The target is a cupin domain-containing protein annotated as an (S)-ureidoglycine aminohydrolase, and the sequence used here may be just one domain of it. Its binding site lies mostly on beta strands, where a patch of nonpolar side chains is bordered by loops and by charged residues, many of them acidic.

Target sequence: MAHFVRFDREDLPPPEMSAPSPEKVLAGDPRFTLWTLDADMDETRFAGYWASTPGTWRVSYDEWEYCTLVEGHAIVKEDGKEAVHLHPGDHFIFRPGYTGQWQVVEPVLKTFVVIMSAR

The starting design is a helical minibinder of 77 residues: GLSFPEAMDRLGEVADEAVRRLAAGEPAERLAREVLEAKERILAAMEPSWNDDDSIYMRPVVRYLARKIAEELRRLQ

Computed backbone of the complex, before any changes:
């Protein structure tokens, strides 16, 4: 088993397609593409790429997630807070308990690392 | 239906049994195929989710790990 994993956009596994639950969609028809590049057997950590087409939807996060935006333009707005614009090169974290919305203005690509609470 | 932790427990049991059967001499290719078939049953038993946590990440993690288990079985033969 290799112990080094490079995120390489030219050598990705087959993607998994999804979308937000219809009741969470506020605007547009956002479509997600997910590439899982690493996960552990204890299901506490996983990482990869995520992409979305334009749209706006509500989110609720129970996990800790570190992200980098690689392409596109998004606006994240935590409930009760001012909206934040995200551009390529930005790094950001969602902490457990986050509620708010994503708005994808230009199709985005981000990296993610998710850490879940221990079982 | 199964929660994500329950699905992962079920996958772990499948992996442990496949390793025991490999050690007992069963062919790795058959065992790898059976792991992938068991993964489909696990996914089918998981509860539907309408939030980002369950539908966007967790089913793909189950698929990723089942594939890695199958690959490891083939490597060990």
């Amino acid at each position: 088993m290799a112990h080094f994993v490079r995120f390489d956009r030219e050598d990705l596994p087959p993607p998994e397609m999804s979308a937000p639950s219809p009741e969470k969609v506020l605007a547009g028809d956002p479509r997600f593409t997910l590439w899982t590049l690493d996960a552990d057997m204890d299901e506490t950590r996983f990482a990869g790429y995520w992409a979305s087409t334009p749209g706006t939807w509500r989110v609720s996060y129970d996990e800790w997630e570190y992200c980098t935006l690689v392409e596109g333009h998004a606006i994240v707005k935590e409930d009760g807070k001012e909206a934040v614009h995200l551009h390529p090169g930005d790094h950001f974290i969602f902490r457990p308990g986050y509620t708010g919305q994503w708005q994808v203005v230009e199709p985005v690509l981000k990296t993610f690392v998710v850490i879940m609470s221990a079982r | 239906g199964l929660s994500f932790p329950e699905a992962m427990d079920r996958l772990g049991e499948v992996a442990d049994e496949a390793v025991r059967r490999l050690a007992a001499g069963e062919p790795a290719e058959r065992l790898a195929r059976e792991v992938l078939e068991a993964k489909e049953r696990i996914l089918a038993a998981m509860e539907p989710s309408w939030n980002d946590d369950d539908s966007i990440y967790m089913r793909p993690v189950v698929r990723y790990l089942a594939r890695k288990i199958a690959e490891e079985l083939r490597r060990l033969q």

Helix 3 of the binder lies across the target's strands, while helix 1 reaches toward target residues M116 and R119. Each mutant is made from the working design, the best so far, and compared with it. All structures and outcomes are computed, so a prediction rather than an experiment settles each comparison.

The substitution N51D, in the binder loop before helix 3, leaves the ranking about the same. The asparagine only grazes target S21, and the aspartate has no lasting partner, so the added charge seems to have little to act on. The starting sequence remains the working design.

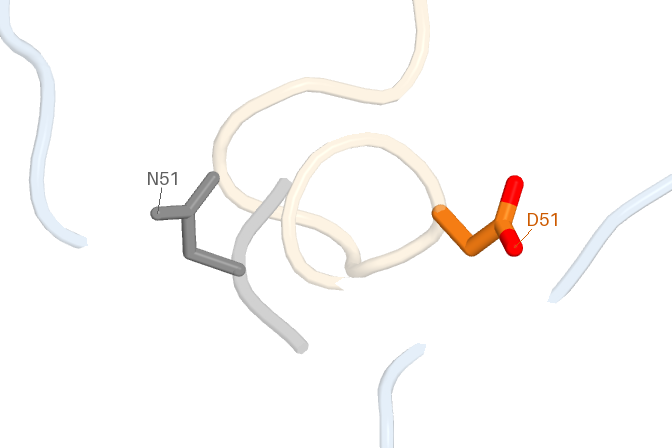
N51D is shown with the old side chain in gray, overlaid on the new pose, and the new one in orange; target residues, blue in close-ups, are too distant to appear. Only one of the repeated predictions is pictured each time, with dashes for its possible hydrogen bonds; the description keeps to bonds found in a majority of the models.

With R63E in helix 3, predicted affinity falls. R63 rests against target E16 and forms a salt bridge with it, whereas the mutant cannot be placed reliably on the target. A likely reason is that reversing the charge turns attraction into repulsion. R63 stays.

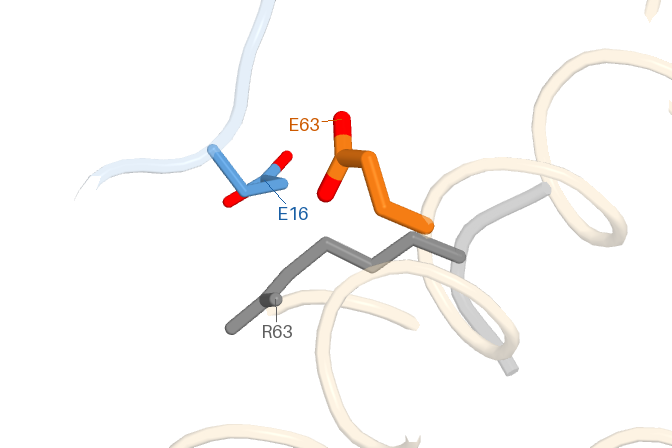
R63E is shown beside target E16.

The mutant D53L, near the start of helix 3, ranks lower and is dropped. The aspartate only brushes target Y61. Leucine settles against that ring, but binder I56 loses its contact with target W50. The new nonpolar contact may be poor compensation for removing a polar side chain at the edge of the site.

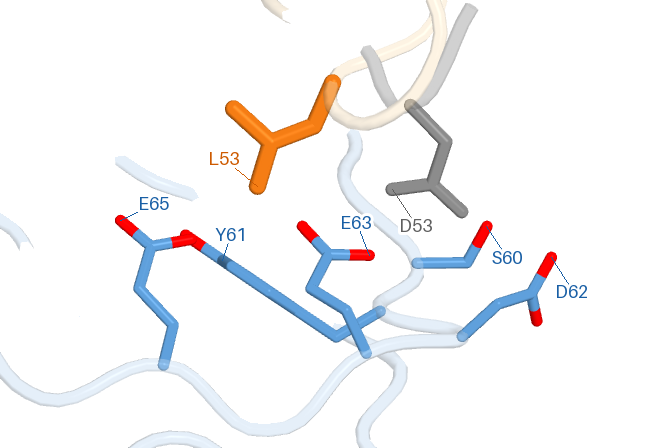
D53L is shown with target S60, Y61, D62, E63 and E65.

Y57R, in helix 3, lowers predicted affinity. The tyrosine sits among target L34, F46, F112 and V114 and hydrogen bonds to E65. Arginine could in principle pair with E65, but the mutant has no dependable modelled position. Its charged, flexible side chain is probably a poor substitute for a ring in such nonpolar surroundings, and Y57 is retained.

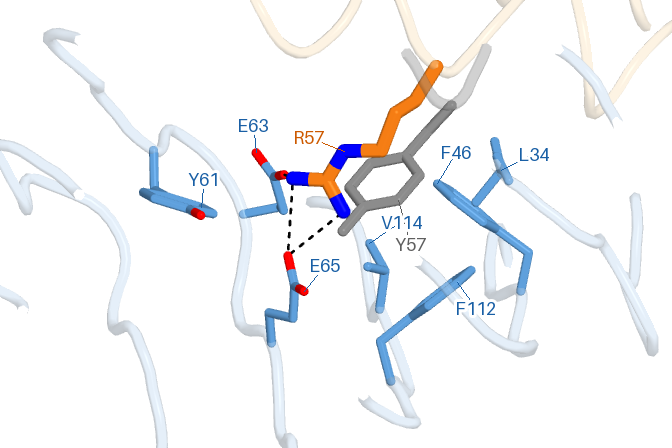
Y57R is shown among target residues including L34, F46, E65, F112 and V114.

Predicted affinity holds about level with S49E. Neither serine nor glutamate keeps up any contact with the target from this binder loop position, which fits the lack of effect. The working design is unchanged.

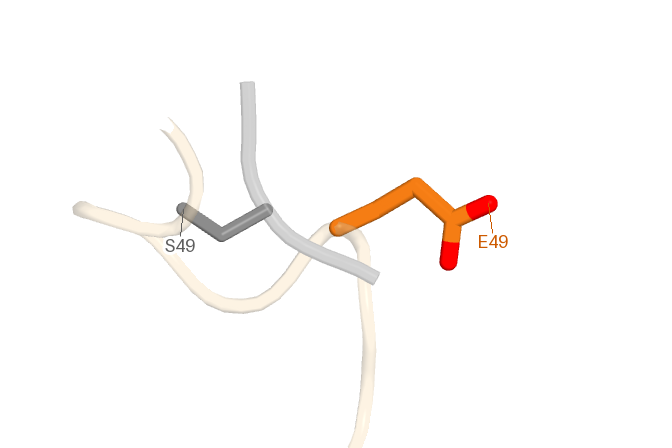
S49E is shown with no target residue near enough to draw.

The helix 3 mutant P60L ranks far lower. The compact proline ring fits against target E16 and L34, while with leucine the binder's placement becomes uncertain. The larger side chain may crowd the strands, or losing proline may change the local shape of the helix. Proline stays.

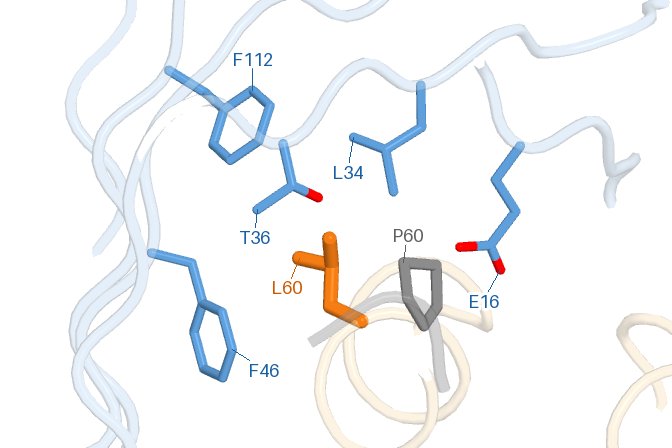
P60L is shown with target E16, L34, T36, F46 and F112.

W50S, in the binder loop, makes no clear difference to the ranking and is not adopted. Neither side chain steadily engages the target, though neighboring residues shift. Binder N51 gains a hydrogen bond to the backbone of target S60, and binder D52 gains one to target S21. Meanwhile, binder D54 approaches the like-charged target E63, and binder I56 leaves the target's own W50. These gains and costs may cancel.

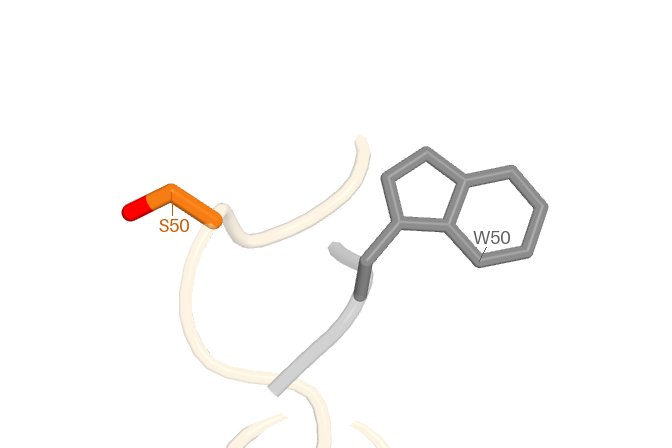
W50S is shown with the old binder overlaid on the new pose and no target residue in range.

Near the end of helix 3, R75A leaves predicted affinity essentially unchanged. The arginine makes only glancing contact with target M1, and alanine makes none that lasts. Binder D54 again nears target E63 and binder I56 parts from target W50, at no evident net cost. The working design keeps R75.

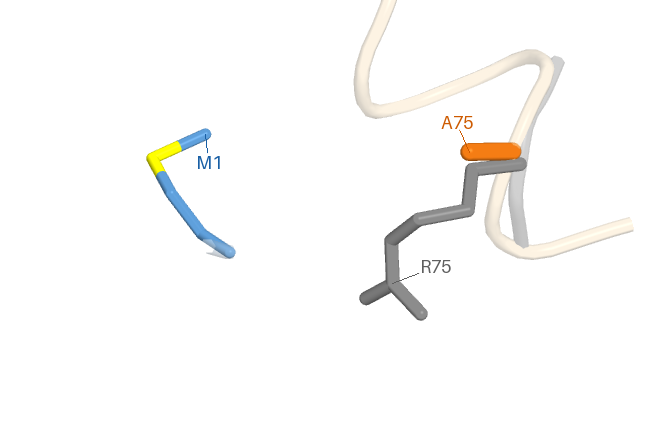
R75A is shown near target M1.

Predicted affinity rises with M58F in helix 3. Methionine touches target M116, and phenylalanine keeps that contact while also reaching target F46. The broad, rigid ring plausibly covers the nonpolar patch more fully, placing one aromatic side chain against another. This mutant becomes the working design.

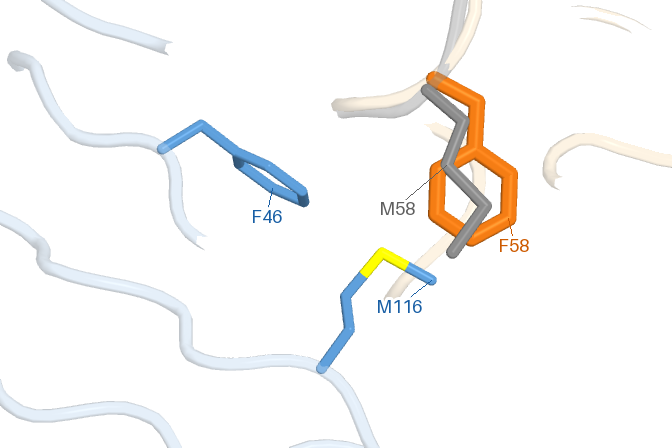
M58F is shown with target F46 and M116.

The helix 2 mutant L36E ranks about level with the new working design. Although it swaps a nonpolar side chain for a charged one, neither has a regular partner on the target, so the interface presumably feels little of the change. It is not carried forward.

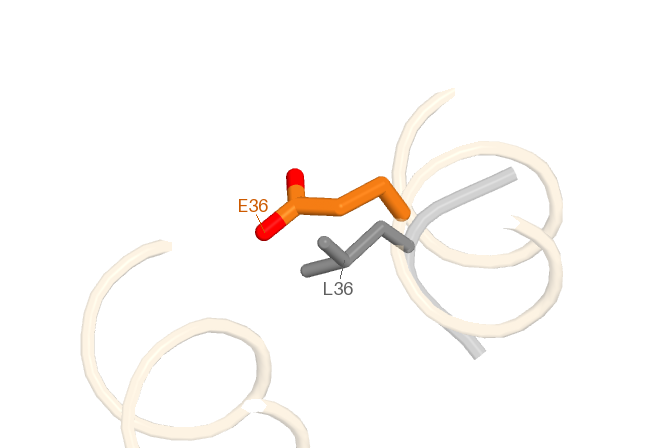
L36E is shown without target residues, as none lies close by.

With Y57L in helix 3, predicted affinity falls sharply. Leucine still meets target F46, F112 and V114, but gives up the tyrosine's contact with L34 and its hydrogen bond to E65. A salt bridge that the working design makes between binder D53 and target K24 also disappears. Taken with Y57R, this suggests that the pocket favors a large ring and a polar tip together. Tyrosine stays.

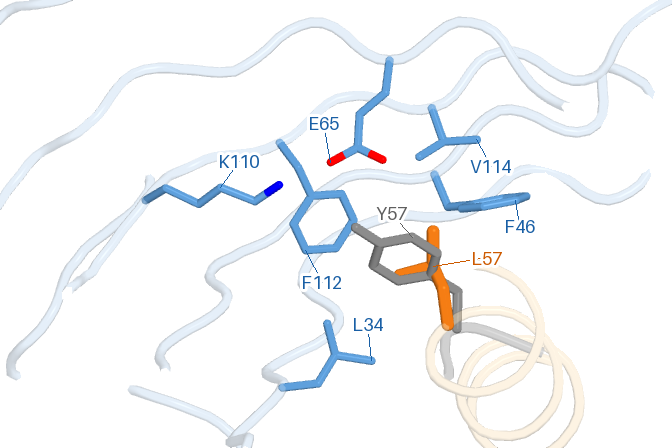
Y57L is shown with target L34, F46, E65, K110, F112 and V114.

P60A ranks lower and is set aside. Alanine touches target E16 and L34 as proline does, and binder I56 picks up contacts with target S18 and L34. However, binder F4 separates from target F46, and binder D53 loses its salt bridge to target K24. Since small and large replacements both rank lower, crowding cannot be the whole explanation. Proline's constrained backbone may help set how helix 3 sits on the target.

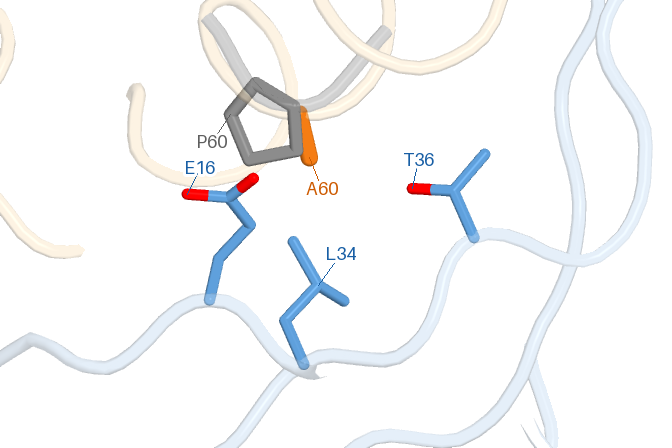
P60A is shown with target E16, L34 and T36.

In helix 1, F4V brings a large fall in predicted affinity. Phenylalanine lies against target F46 and M116, whereas valine merely skims target T44, and binder M8 loses its contact with target M41. Valine appears too short to reach the patch, and its branched shape is also less suited to a helix. F4 is kept.

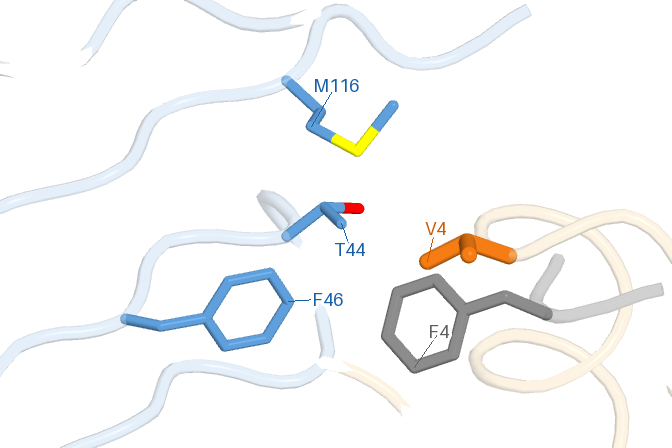
F4V is shown with target T44, F46 and M116.

The helix 3 substitution R63M lowers predicted affinity. Methionine still lies against target E16 but cannot form the salt bridge, and a new contact between binder D53 and target K24 does not make up the difference. With acidic and neutral replacements both ranking lower, the positive charge looks like the useful feature of R63, which remains in place.

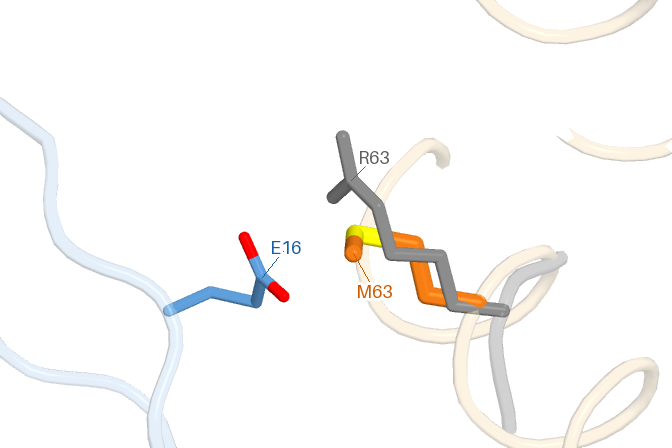
R63M is shown next to target E16.

The mutant M8E, in helix 1, ranks far lower and is discarded. Methionine and glutamate both contact target M41, so the contacts alone do not explain the drop. One possibility is the cost of drawing a charged group out of water and pressing it against a nonpolar side chain.

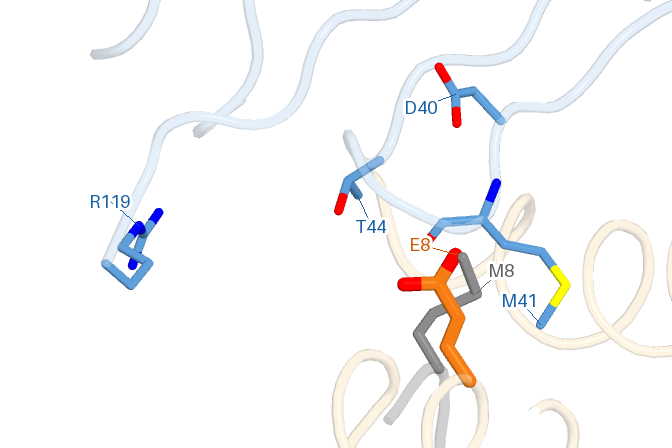
M8E is shown with target D40, M41, T44 and R119.

With W50N in the binder loop, predicted affinity rises, and the mutant becomes the working design. The tryptophan has only a faint contact with target S21, asparagine has no persistent one, and binder I56 moves off target F32. These changes do not account for the gain. Asparagine may favor a useful loop shape, since simply removing the ring with W50S had no clear effect, although that mutant was made before M58F.

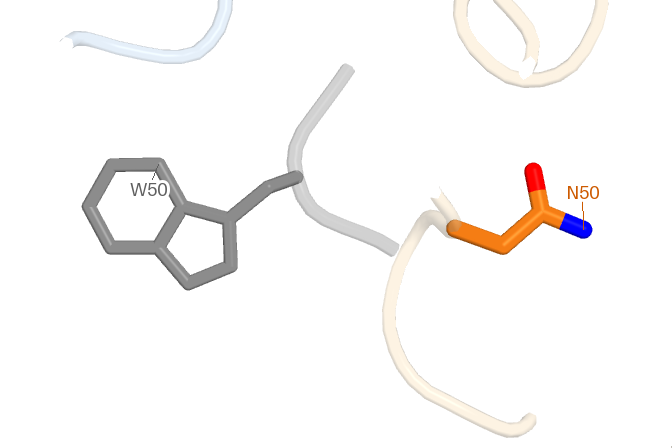
W50N is shown with the old binder superimposed on the new pose and no target residue close enough to draw.

D52N, in the same loop, ranks higher and is carried forward. The aspartate sits against target D62, bringing negative charges together. Asparagine has nearly the same shape and preserves the contact, but its neutral amide hydrogen bonds to D62. The gain probably comes from replacing a repulsion with a favorable polar interaction.

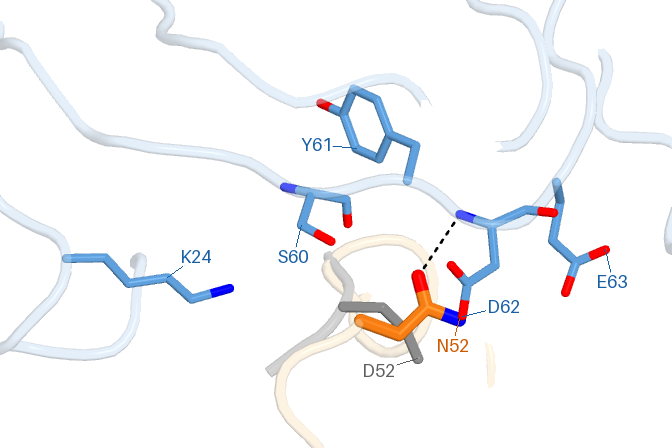
D52N is shown with target K24, S60, Y61, D62 and E63.

The best design overall combines M58F, W50N and D52N. It ranks far higher than the starting design, and its interface is predicted with confidence.

Final sequence: GLSFPEAMDRLGEVADEAVRRLAAGEPAERLAREVLEAKERILAAMEPSNNNDDSIYFRPVVRYLARKIAEELRRLQ

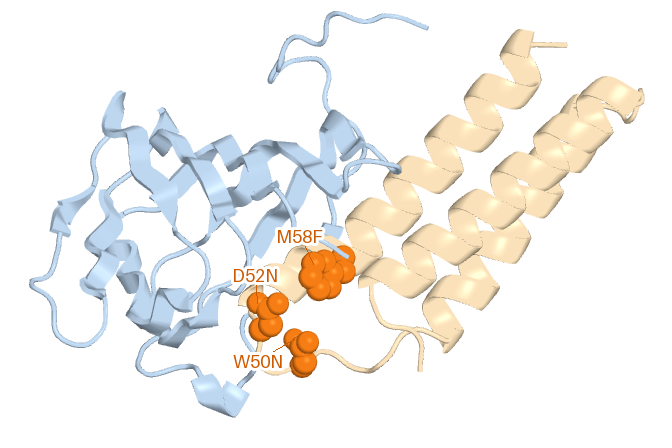
The final complex is shown with the target in pale blue, the binder in pale orange and the side chains changed by W50N, D52N and M58F as orange spheres.

Against this target, the predictions favor a binder that covers the nonpolar patch with aromatic rings. Binder F4 and F58 share target F46 and M116, while Y57 fills the neighboring pocket and hydrogen bonds to target E65. Around this core, methionine is preferred to glutamate at position 8, beside target M41, and proline to leucine or alanine at position 60. Binder V61, Y64 and L65 extend the modelled interface, though no mutant tests them.

At the rim, the predictions favor side chains that complement the target's charges: arginine at 63 for target E16, aspartate at 53 for target K24, and a neutral amide at 52 for target D62. Asparagine is also favored at loop position 50, for reasons that remain unclear. The substitutions tried at binder positions 36, 49, 51 and 75 make little difference. To preserve predicted affinity, avoid removing the rings at 4 and 57, replacing P60, putting leucine at 53, neutralizing R63, or placing an acid against target M41, E16 or D62.